Researcher: The target is a DsrE family protein from a Candidatus Manganitrophaceae bacterium, with the sequence: MKIGILMSTGPEHQNGHTVFALTEAFLATSHEVHLFLMDDGIFHIVKKNKIGIVAKLEKLLSKQMCVSICTQSAEKRGISESETLSGVQWLSQHTLARIVADSDRFLSFGT

The starting nanobody, numbered sequentially along its chain, is: QVQLQESGGGLVQAGGSLRLSCAVSGSGIIVLYAGWYRQAPGKQREFVASILLNGWIKYRDSVKGRFTISRDNAKNTVYLQMNSLKPEDTAVYYCNAEIRYESEPLKRYDYWGQGTQVTVSS

Here is the predicted structure of the unmutated complex.
Amino acid sequence: MKIGILMSTGPEHQNGHTVFALTEAFLATSHEVHLFLMDDGIFHIVKKNKIGIVAKLEKLLSKQMCVSICTQSAEKRGISESETLSGVQWLSQHTLARIVADSDRFLSFGT
Amino acid sequence: QVQLQESGGGLVQAGGSLRLSCAVSGSGIIVLYAGWYRQAPGKQREFVASILLNGWIKYRDSVKGRFTISRDNAKNTVYLQMNSLKPEDTAVYYCNAEIRYESEPLKRYDYWGQGTQVTVSS
């Protein structure tokens, strides 16, 4: 199964722990995970953030997991592609919304 | 200016096959997202399949195992191989793409094709 997860909160928020635990569980049961990051959620893949989900995501990136970010969220926050984890898909907010709207298997972690 | 041109539609009997193509014209572009959508008369447009630059693919459940999306990055072309076609697959098929220019790494541009008719007779 391909499972979509949207996270809009940063590394300081407890959502990161929940999303990571769910991602591990889904991958361990042979599901595929597409993690969508927007707003403060993009900080989870900033390389200089040595703590939290960045190191764990780098370990989990595989054929079973895709990470996408909202380009507009990164631009607003002054984050360039060179500052982020390699292999992340940079897409517009419109395309992320379309992907979410076209999926029946989706979880959202905000606020 | 970037344009998307669909081709490969037509009339086919149930159980038959068609291969749709979506040629993305333009110099110095990278196709980040490509999707196939379809719309039957009187119905809302619905998702069929998508592919990301890294090869991540998603299908509508009703077409899994029958349809295959692929891309040729050298030609900036996206394909939809449609096998075991059914009358309910009859629709206008649209290509959608999000692209960027190599010269503008943070800009994103979204385009739709004009559509190609697929008709599956029983």
């Amino acid at each position: 199964m391909k499972i979509g997860i949207l996270m809009s909160t940063g590394p300081e928020h407890q959502n990161g722990h929940t999303v990571f635990a769910l991602t591990e569980a889904f991958l361990a049961t042979s599901h595929e995970v597409h993690l969508f990051l927007m707003d403060d959620g993009i900080f989870h893949i900033v390389k200089k953030n040595k703590i939290g989900i960045v190191a764990k995501l780098e370990k989990l990136l595989s054929k079973q997991m895709c990470v996408s970010i909202c380009t507009q969220s990164a631009e607003k926050r002054g984050i360039s592609e060179s500052e982020t984890l390699s292999g992340v898909q940079w897409l517009s907010q419109h395309t992320l919304a379309r992907i979410v709207a076209d999926s029946d298997r989706f979880l959202s972690f905000g606020t | 200016q970037v344009q998307l041109q669909e081709s490969g539609g037509g009339l086919v009997q149930a159980g038959g096959s068609l291969r749709l193509s979506c040629a993305v014209s333009g110099s110095g572009i990278i196709v980040l997202y490509a999707g196939w959508y379809r719309q039957a008369p009187g119905k809302q447009r619905e998702f069929v399949a998508s592919i990301l630059l890294n090869g991540w693919i998603k299908y509508r459940d009703s077409v899994k195992g029958r349809f295959t999306i692929s891309r040729d990055n050298a030609k900036n072309t996206v394909y939809l191989q449609m096998n075991s076609l059914k009358p309910e697959d009859t629709a206008v098929y649209y290509c959608n793409a999000e692209i960027r220019y190599e010269s503008e790494p943070l800009k994103r541009y979204d385009y739709w094709g004009q559509g190609t008719q697929v008709t599956v007779s029983s």

Modeller: All structures and changes in binding here are computed predictions, not measurements.

Researcher: The first candidate is L32N+N54E+L106G. The binder's Leu32 grazes target Trp90 and Leu91, its Asn54 rests on Gln89, and its Leu106 lies against Thr71 and Trp90. What happens?

Modeller: It comes out far behind in the prediction, with no reliable placement on the target. Glycine removes a hydrophobic side chain and may loosen CDR3, but any of the replacements could be responsible. The starting design remains the reference.

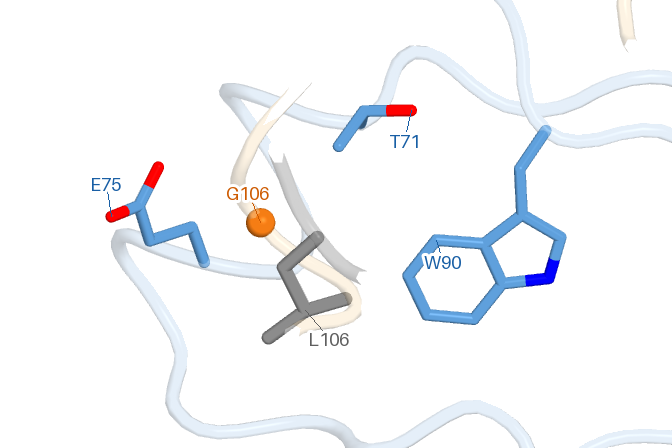
L106G beside target Thr71, Glu75 and Trp90, with old side chains gray, new ones orange and target residues blue in the close-ups. Throughout, dashed lines are the polar contacts of just the one model drawn; the description keeps to bonds found in a majority of the models.

Researcher: What about K58M? In CDR2, Lys58 hydrogen-bonds to the backbone of target Ile99.

Modeller: The modelled interface improves greatly, and this becomes the reference. Met58 settles against target Lys2, Asp102 and Ser103, although binder Tyr37 loses its packing with target Arg98. Methionine probably suits the site because it keeps lysine's reach without placing a positive charge near Lys2.

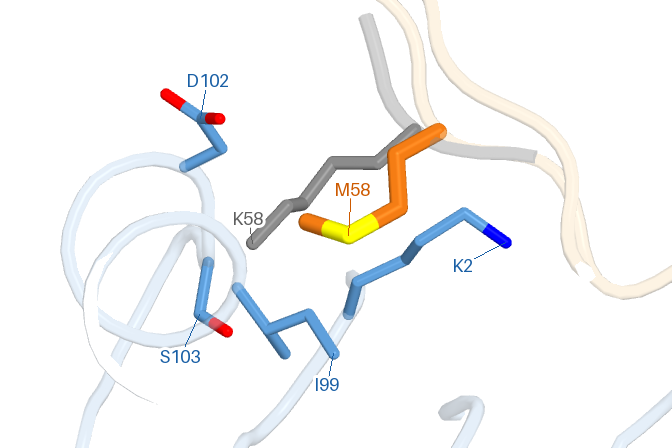
K58M among target Lys2, Ile99, Asp102 and Ser103.

Researcher: And N54D+E98D+R108K? Asn54 touches target Gln89. In CDR3, Glu98 hydrogen-bonds to target Ser92 and Thr95, and Arg108 to target Thr71 and the Trp90 backbone.

Modeller: It is far inferior by the score, and the model cannot settle on a complex. Positions 98 and 108 keep their charges, so length and shape may matter there, though the new charge at 54 could also be the cause.

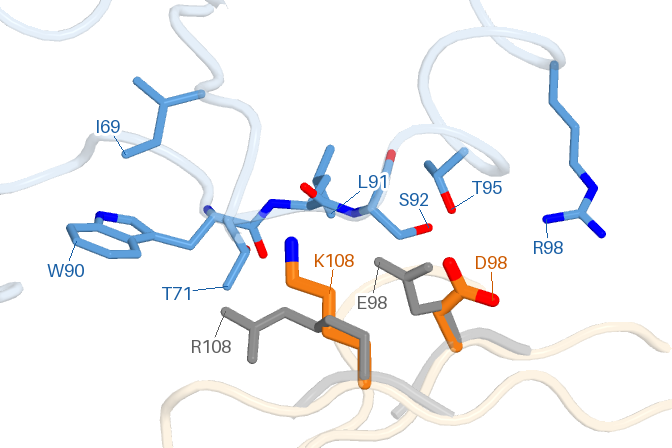
R108K and E98D overlaid on the reference's pose, near target Thr71, Trp90, Ser92 and Thr95.

Researcher: How does R108E do alone? Besides its hydrogen bonds, Arg108 lies along target Thr71, Trp90 and Ser92.

Modeller: It underperforms in silico. Glu108 still bonds to Thr71 but loses Trp90, plausibly because glutamate cannot donate a hydrogen bond to a backbone carbonyl. A new salt bridge from binder Arg100 to target Glu81 does not appear to compensate.

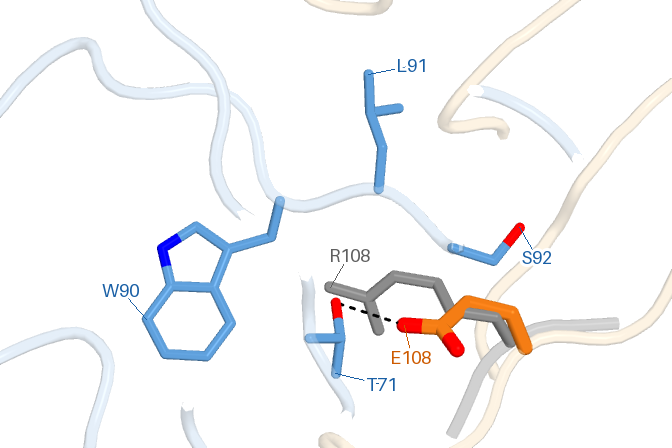
R108E with target Thr71, Trp90, Leu91 and Ser92.

Researcher: Take W56N+L106D. Trp56 in CDR2 covers target Glu32 to His34 and Lys63 to Cys66, while Leu106 meets target Thr71, Glu75 and Trp90.

Modeller: That candidate is much less likely to bind, by the model. Asn56 reaches only Cys66, and Asp106 sits near the similarly negative Glu75. Both the uncovered patch and the charge repulsion probably contribute.

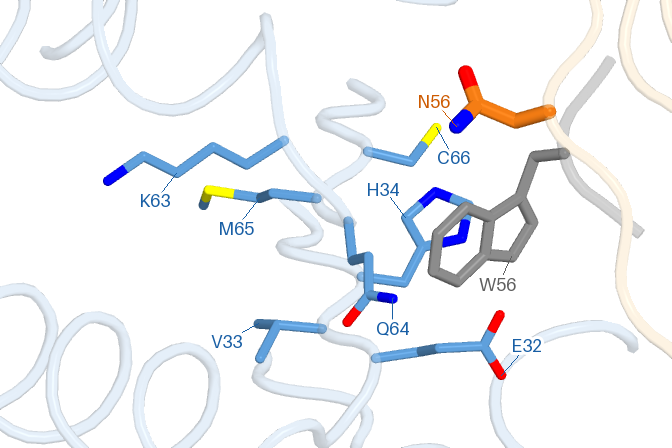
W56N facing target Glu32 to His34 and Lys63 to Cys66.

Researcher: What does Y33G+W56F+M58I do? Tyr33 in CDR1 leans on target Thr95 and Arg98, Trp56 covers the patch around target His34, and Met58 touches target Lys2, Asp102 and Ser103.

Modeller: It falls far behind in the prediction, with no dependable pose. A missing side chain, a smaller ring and a branched replacement for methionine may each spoil the fit, but their effects cannot be separated.

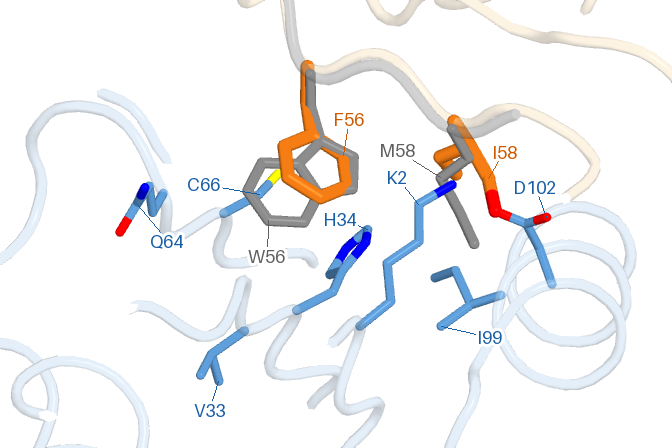
W56F and M58I near target Lys2, His34, Cys66 and Asp102.

Researcher: Consider L52F+E98D. Leu52 in CDR2 contacts target Leu91, and Glu98 bonds to target Ser92 and Thr95 while pressing against Ser92.

Modeller: The modelled interface deteriorates sharply. Yet Phe52 reaches more of the target, adding His34, Gln89 and Thr95. Asp98 still bonds to both hydroxyls but loses the backbone bond and packing at Ser92. Aspartate may be too short, or the new ring may crowd the site.

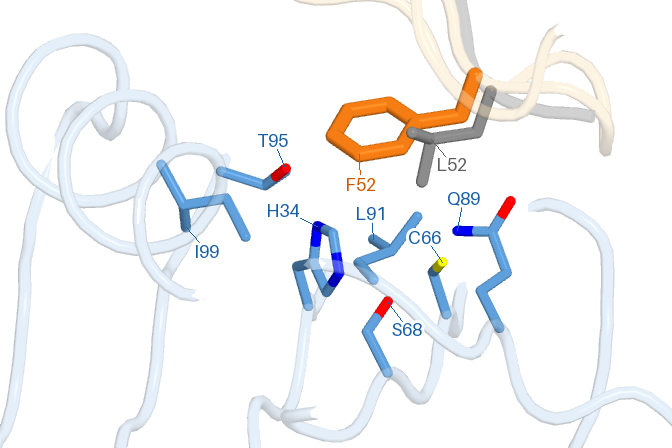
L52F amid target His34, Gln89, Leu91 and Thr95.

Researcher: And R108Q+D110T? Arg108 bonds to target Thr71 and Trp90, and Asp110, also in CDR3, forms a salt bridge with target Arg98.

Modeller: It is inferior by the score. Gln108 preserves those hydrogen bonds and adds one to the target's Ser92 backbone, while Thr110 merely brushes target His94. The missing salt bridge is a likely cost, though glutamine also gives up packing against Trp90.

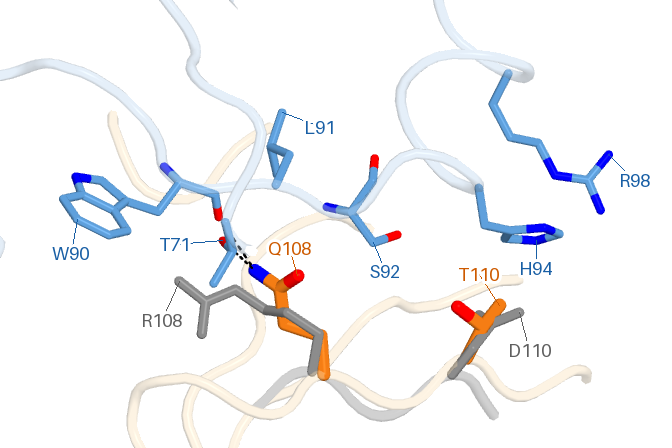
R108Q and D110T with target Thr71, Trp90, Ser92, His94 and Arg98.

Researcher: What about N54S+N96W+E98M? Asn54 rests on target Gln89, Asn96 in CDR3 hydrogen-bonds to target Arg98, and Glu98 to target Ser92 and Thr95.

Modeller: It underperforms heavily in silico. Ser54 hardly reaches Gln89. Trp96 lies against Arg98 and Met98 against target Leu91 and Ser92, but neither makes the old hydrogen bonds. This suggests that hydrophobic bulk is a poor substitute for polar partners here.

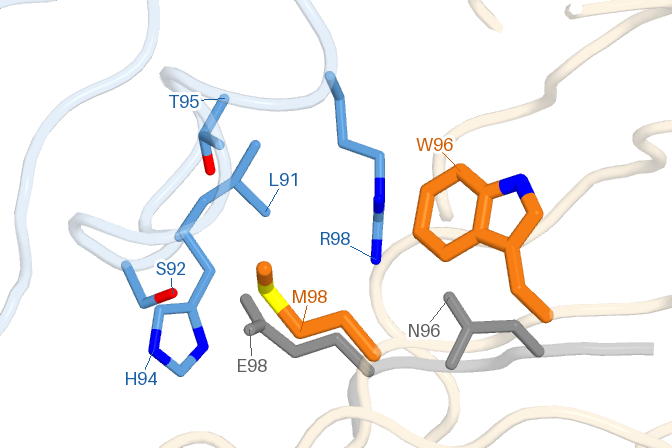
E98M and N96W beside target Leu91, Ser92, Thr95 and Arg98.

Researcher: How does L53F+W56Y+L106S fare? Leu53 in CDR2 skims target Gln89, Trp56 spans its broad patch, and Leu106 meets target Thr71, Glu75 and Trp90.

Modeller: By the model, it is far less likely to bind. Phe53 remains peripheral, Tyr56 retains only target His34 and Cys66, and Ser106 bonds to Glu75 but leaves Thr71 and Trp90. Reduced coverage at 56 and 106 is the likeliest explanation.

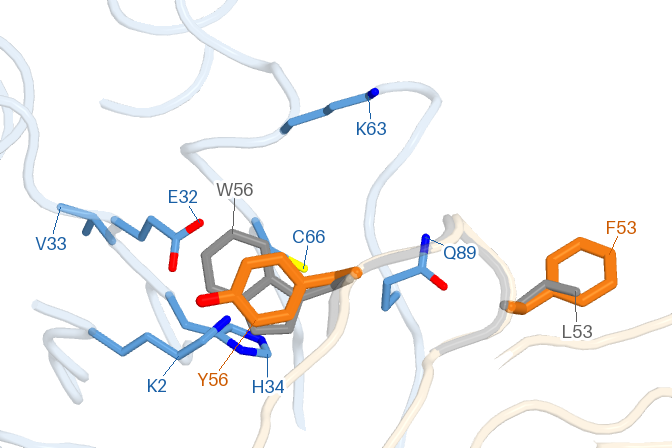
W56Y and L53F near target Val33, His34, Cys66 and Gln89.

Researcher: Next is Y33L+L106K. Tyr33 contacts target Thr95 and Arg98, and Leu106 again sits by target Thr71, Glu75 and Trp90.

Modeller: The prediction puts it far behind. Leu33 keeps only Arg98, and binder Glu98 loses its bond to Thr95. Lys106 makes only glancing contacts, with no salt bridge to Glu75, so a complementary charge does not seem enough to replace the lost packing.

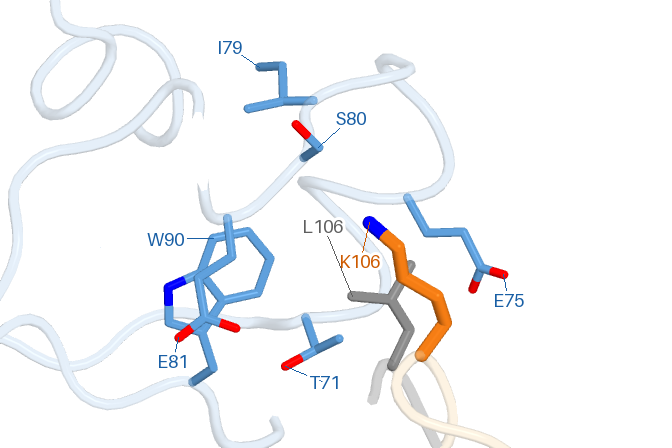
L106K with target Thr71, Glu75, Ile79, Ser80 and Trp90.

Researcher: What of N54Q alone? It adds one methylene to the amide side chain resting on target Gln89.

Modeller: It is greatly inferior by the score. Gln54 gains a hydrogen bond to Gln89 and touches target Gly87, so the contacts do not explain the result. This single replacement does show how sensitive the prediction is to position 54.

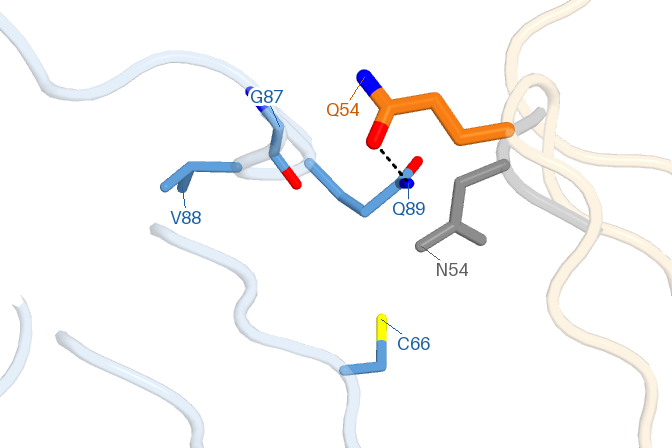
N54Q beside target Cys66, Gly87, Val88 and Gln89.

Researcher: And L53F+M58F? Leu53 only grazes target Gln89, while Met58 lies against target Lys2, Asp102 and Ser103.

Modeller: The modelled interface deteriorates severely. Phe53 adds no real contact, and Phe58 exchanges Ser103 for target Ile99. A rigid ring may fit less well than flexible methionine, but Phe53 could share the blame.

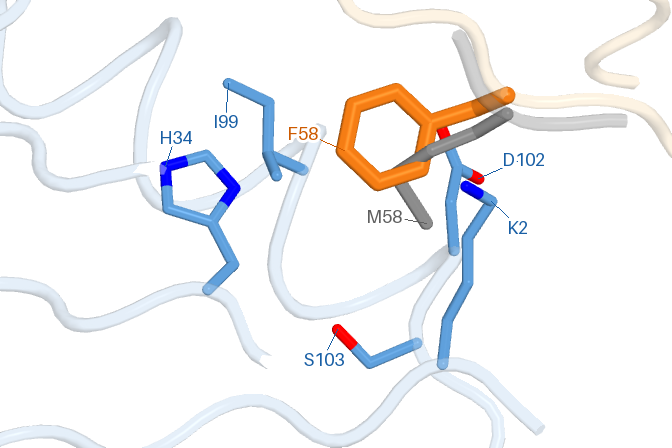
M58F among target Lys2, His34, Ile99, Asp102 and Ser103.

Researcher: What does L53E do at that same light contact with target Gln89?

Modeller: It comes out about level in the prediction, so the reference still carries only K58M. Glu53 has just as little contact with Gln89, suggesting that this edge position can accept a charge.

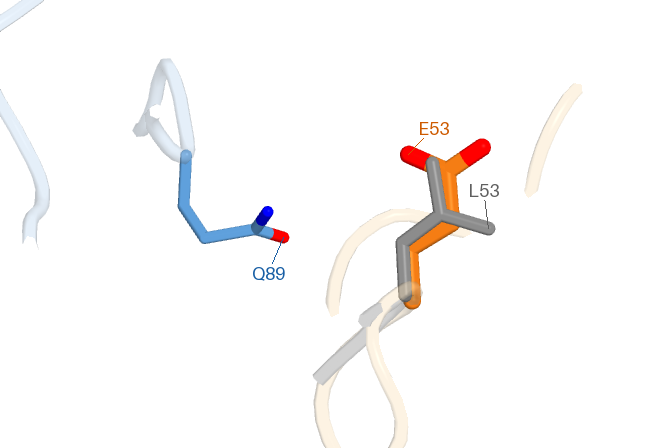
L53E next to target Gln89.

Researcher: Then R108G, at the arginine that bonds to target Thr71 and Trp90 and touches Ser92?

Modeller: It underperforms by a wide margin in silico. Gly108 makes no lasting contact, and binder Leu106 loses Thr71, although binder Arg100 again pairs with target Glu81. The setback exceeds that of R108E, probably because glutamate preserves some of the contacts.

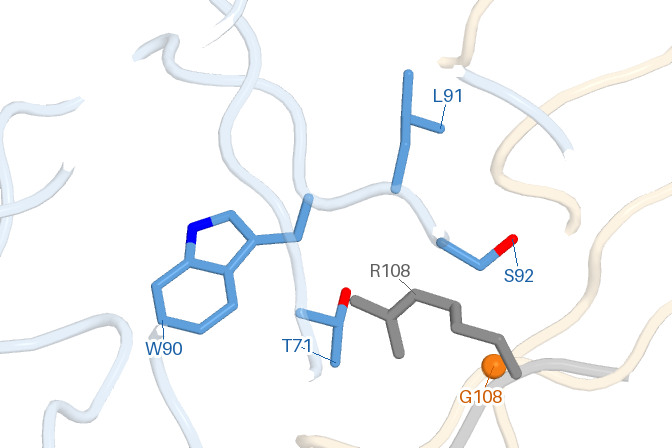
R108G facing target Thr71, Trp90, Leu91 and Ser92.

Researcher: Consider I57Y+L106F. Ile57 in CDR2 hydrogen-bonds through its backbone to target Lys2, and Leu106 touches target Thr71, Glu75 and Trp90.

Modeller: This candidate is superior by the score and becomes the reference. Tyr57 keeps the backbone bond, while Phe106 lies against target Ala74, Glu75 and Trp90. A larger hydrophobic face plausibly suits this spot between the helix and Trp90, though neither replacement is tested alone.

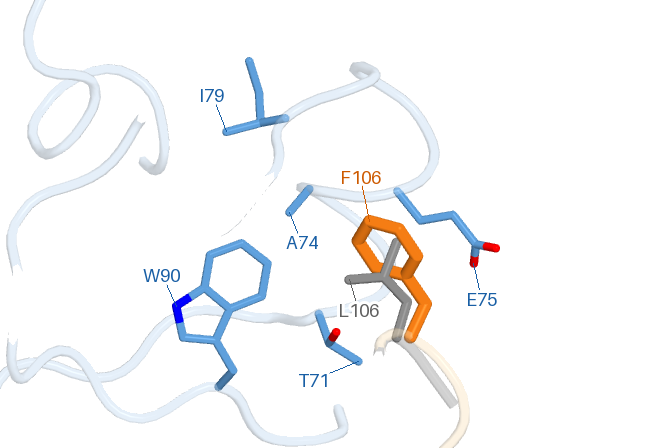
L106F amid target Thr71, Ala74, Glu75, Ile79 and Trp90.

Researcher: How about L32V+N54D+Y57F? Leu32 brushes target Trp90 and Leu91, Asn54 meets target Gln89, and the Tyr57 backbone bonds to target Lys2.

Modeller: It lands far behind in the prediction. Val32 sits against Leu91, Asp54 bonds to Gln89 and Phe57 keeps its backbone bond, so the local contacts offer no explanation. Elsewhere, binder Lys64 loses a salt bridge to target Asp104, and Glu98 its packing with target Ser92, which may reflect a shifted fit.

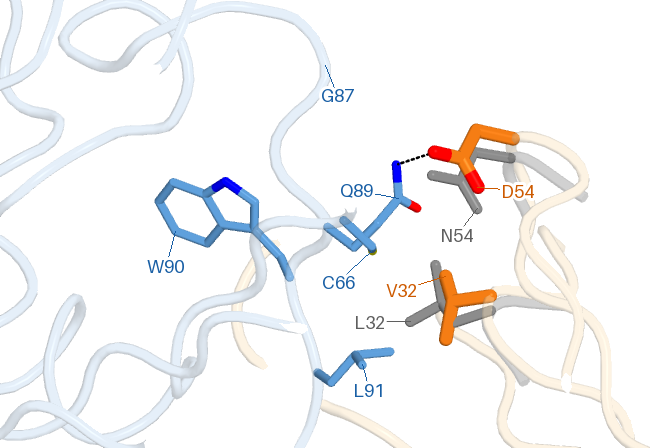
N54D and L32V near target Gln89, Trp90 and Leu91.

Researcher: And L52V+L53W+E98L? Leu52 contacts target Leu91, Leu53 skims target Gln89, and Glu98 bonds to target Ser92 and Thr95.

Modeller: The model finds it much less likely to bind and gives no trustworthy arrangement. Leucine cannot make glutamate's side-chain hydrogen bonds, a plausible cause, although the reshaped CDR2 may also matter.

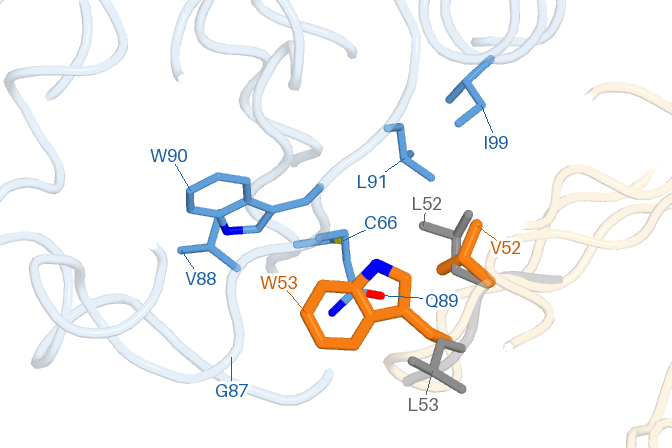
L52V and L53W overlaid on the reference's pose, near target Cys66, Gln89 and Leu91.

Researcher: What about Y33E+L53T+E102P? Tyr33 now rests on target Thr95 and Ile99, Leu53 grazes target Gln89, and Glu102 in CDR3 has no stable target contact.

Modeller: It outperforms the reference in silico and takes its place. Glu33 forms a salt bridge with target Arg98, which also gains a hydrogen bond from binder Tyr37 and packing from binder Phe47. Some contacts lapse, including binder Lys64 with target Asp104. Thr53 stays marginal and Pro102 has no steady partner. The new charge pair is the most visible explanation, but proline might also help by stiffening the loop.

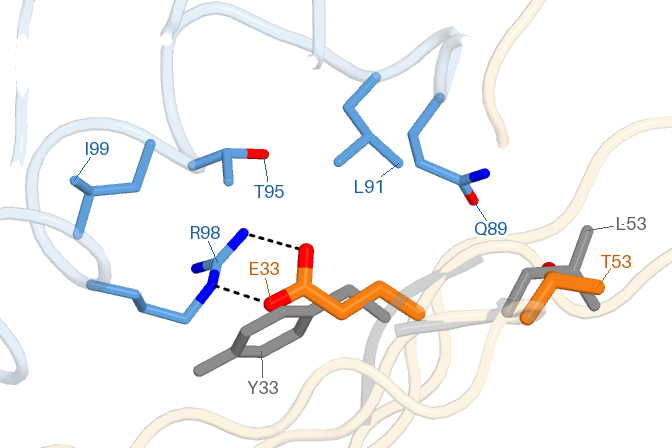
Y33E and L53T with target Gln89, Thr95, Arg98 and Ile99.

Researcher: Which design is best overall?

Modeller: The one carrying Y33E+L53T+I57Y+K58M+E102P+L106F. It comes out far ahead of the start in the prediction, with a confidently modelled interface. Its sequence is: QVQLQESGGGLVQAGGSLRLSCAVSGSGIIVLEAGWYRQAPGKQREFVASILTNGWYMYRDSVKGRFTISRDNAKNTVYLQMNSLKPEDTAVYYCNAEIRYPSEPFKRYDYWGQGTQVTVSS

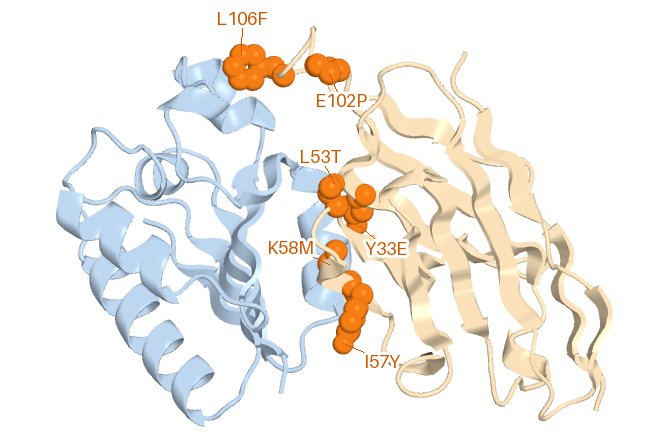
The whole final complex, with the target pale blue, the binder pale orange and side chains that differ from the start as orange spheres.

Researcher: So what does this target want from a binder?

Modeller: The predictions favor hydrophobic contacts joined by well-placed polar ones. On the hydrophobic side, they favor the broad ring of Trp56 over target His34 and Cys66, flexible, neutral Met58 near target Asp102, and Phe106 against target Glu75 and Trp90. On the polar side, they favor Arg108 bonding to target Thr71 and the Trp90 backbone, Asn54 beside target Gln89, and an acidic residue at 33 facing target Arg98, supported by framework Tyr37 and Phe47. Binder Glu98 also seems worth keeping: every candidate that replaces it falls far behind, although it is not among the final design's main contacts.

The predictions disfavor smaller residues at 56, small or charged ones at 106, branched or aromatic ones at 58, and the replacements tried at 54 and 108. Single replacements support the choices at 54, 58 and 108 and show some tolerance at 53, while the rest is inferred from combinations. Extra contacts alone do not ensure a better modelled interface.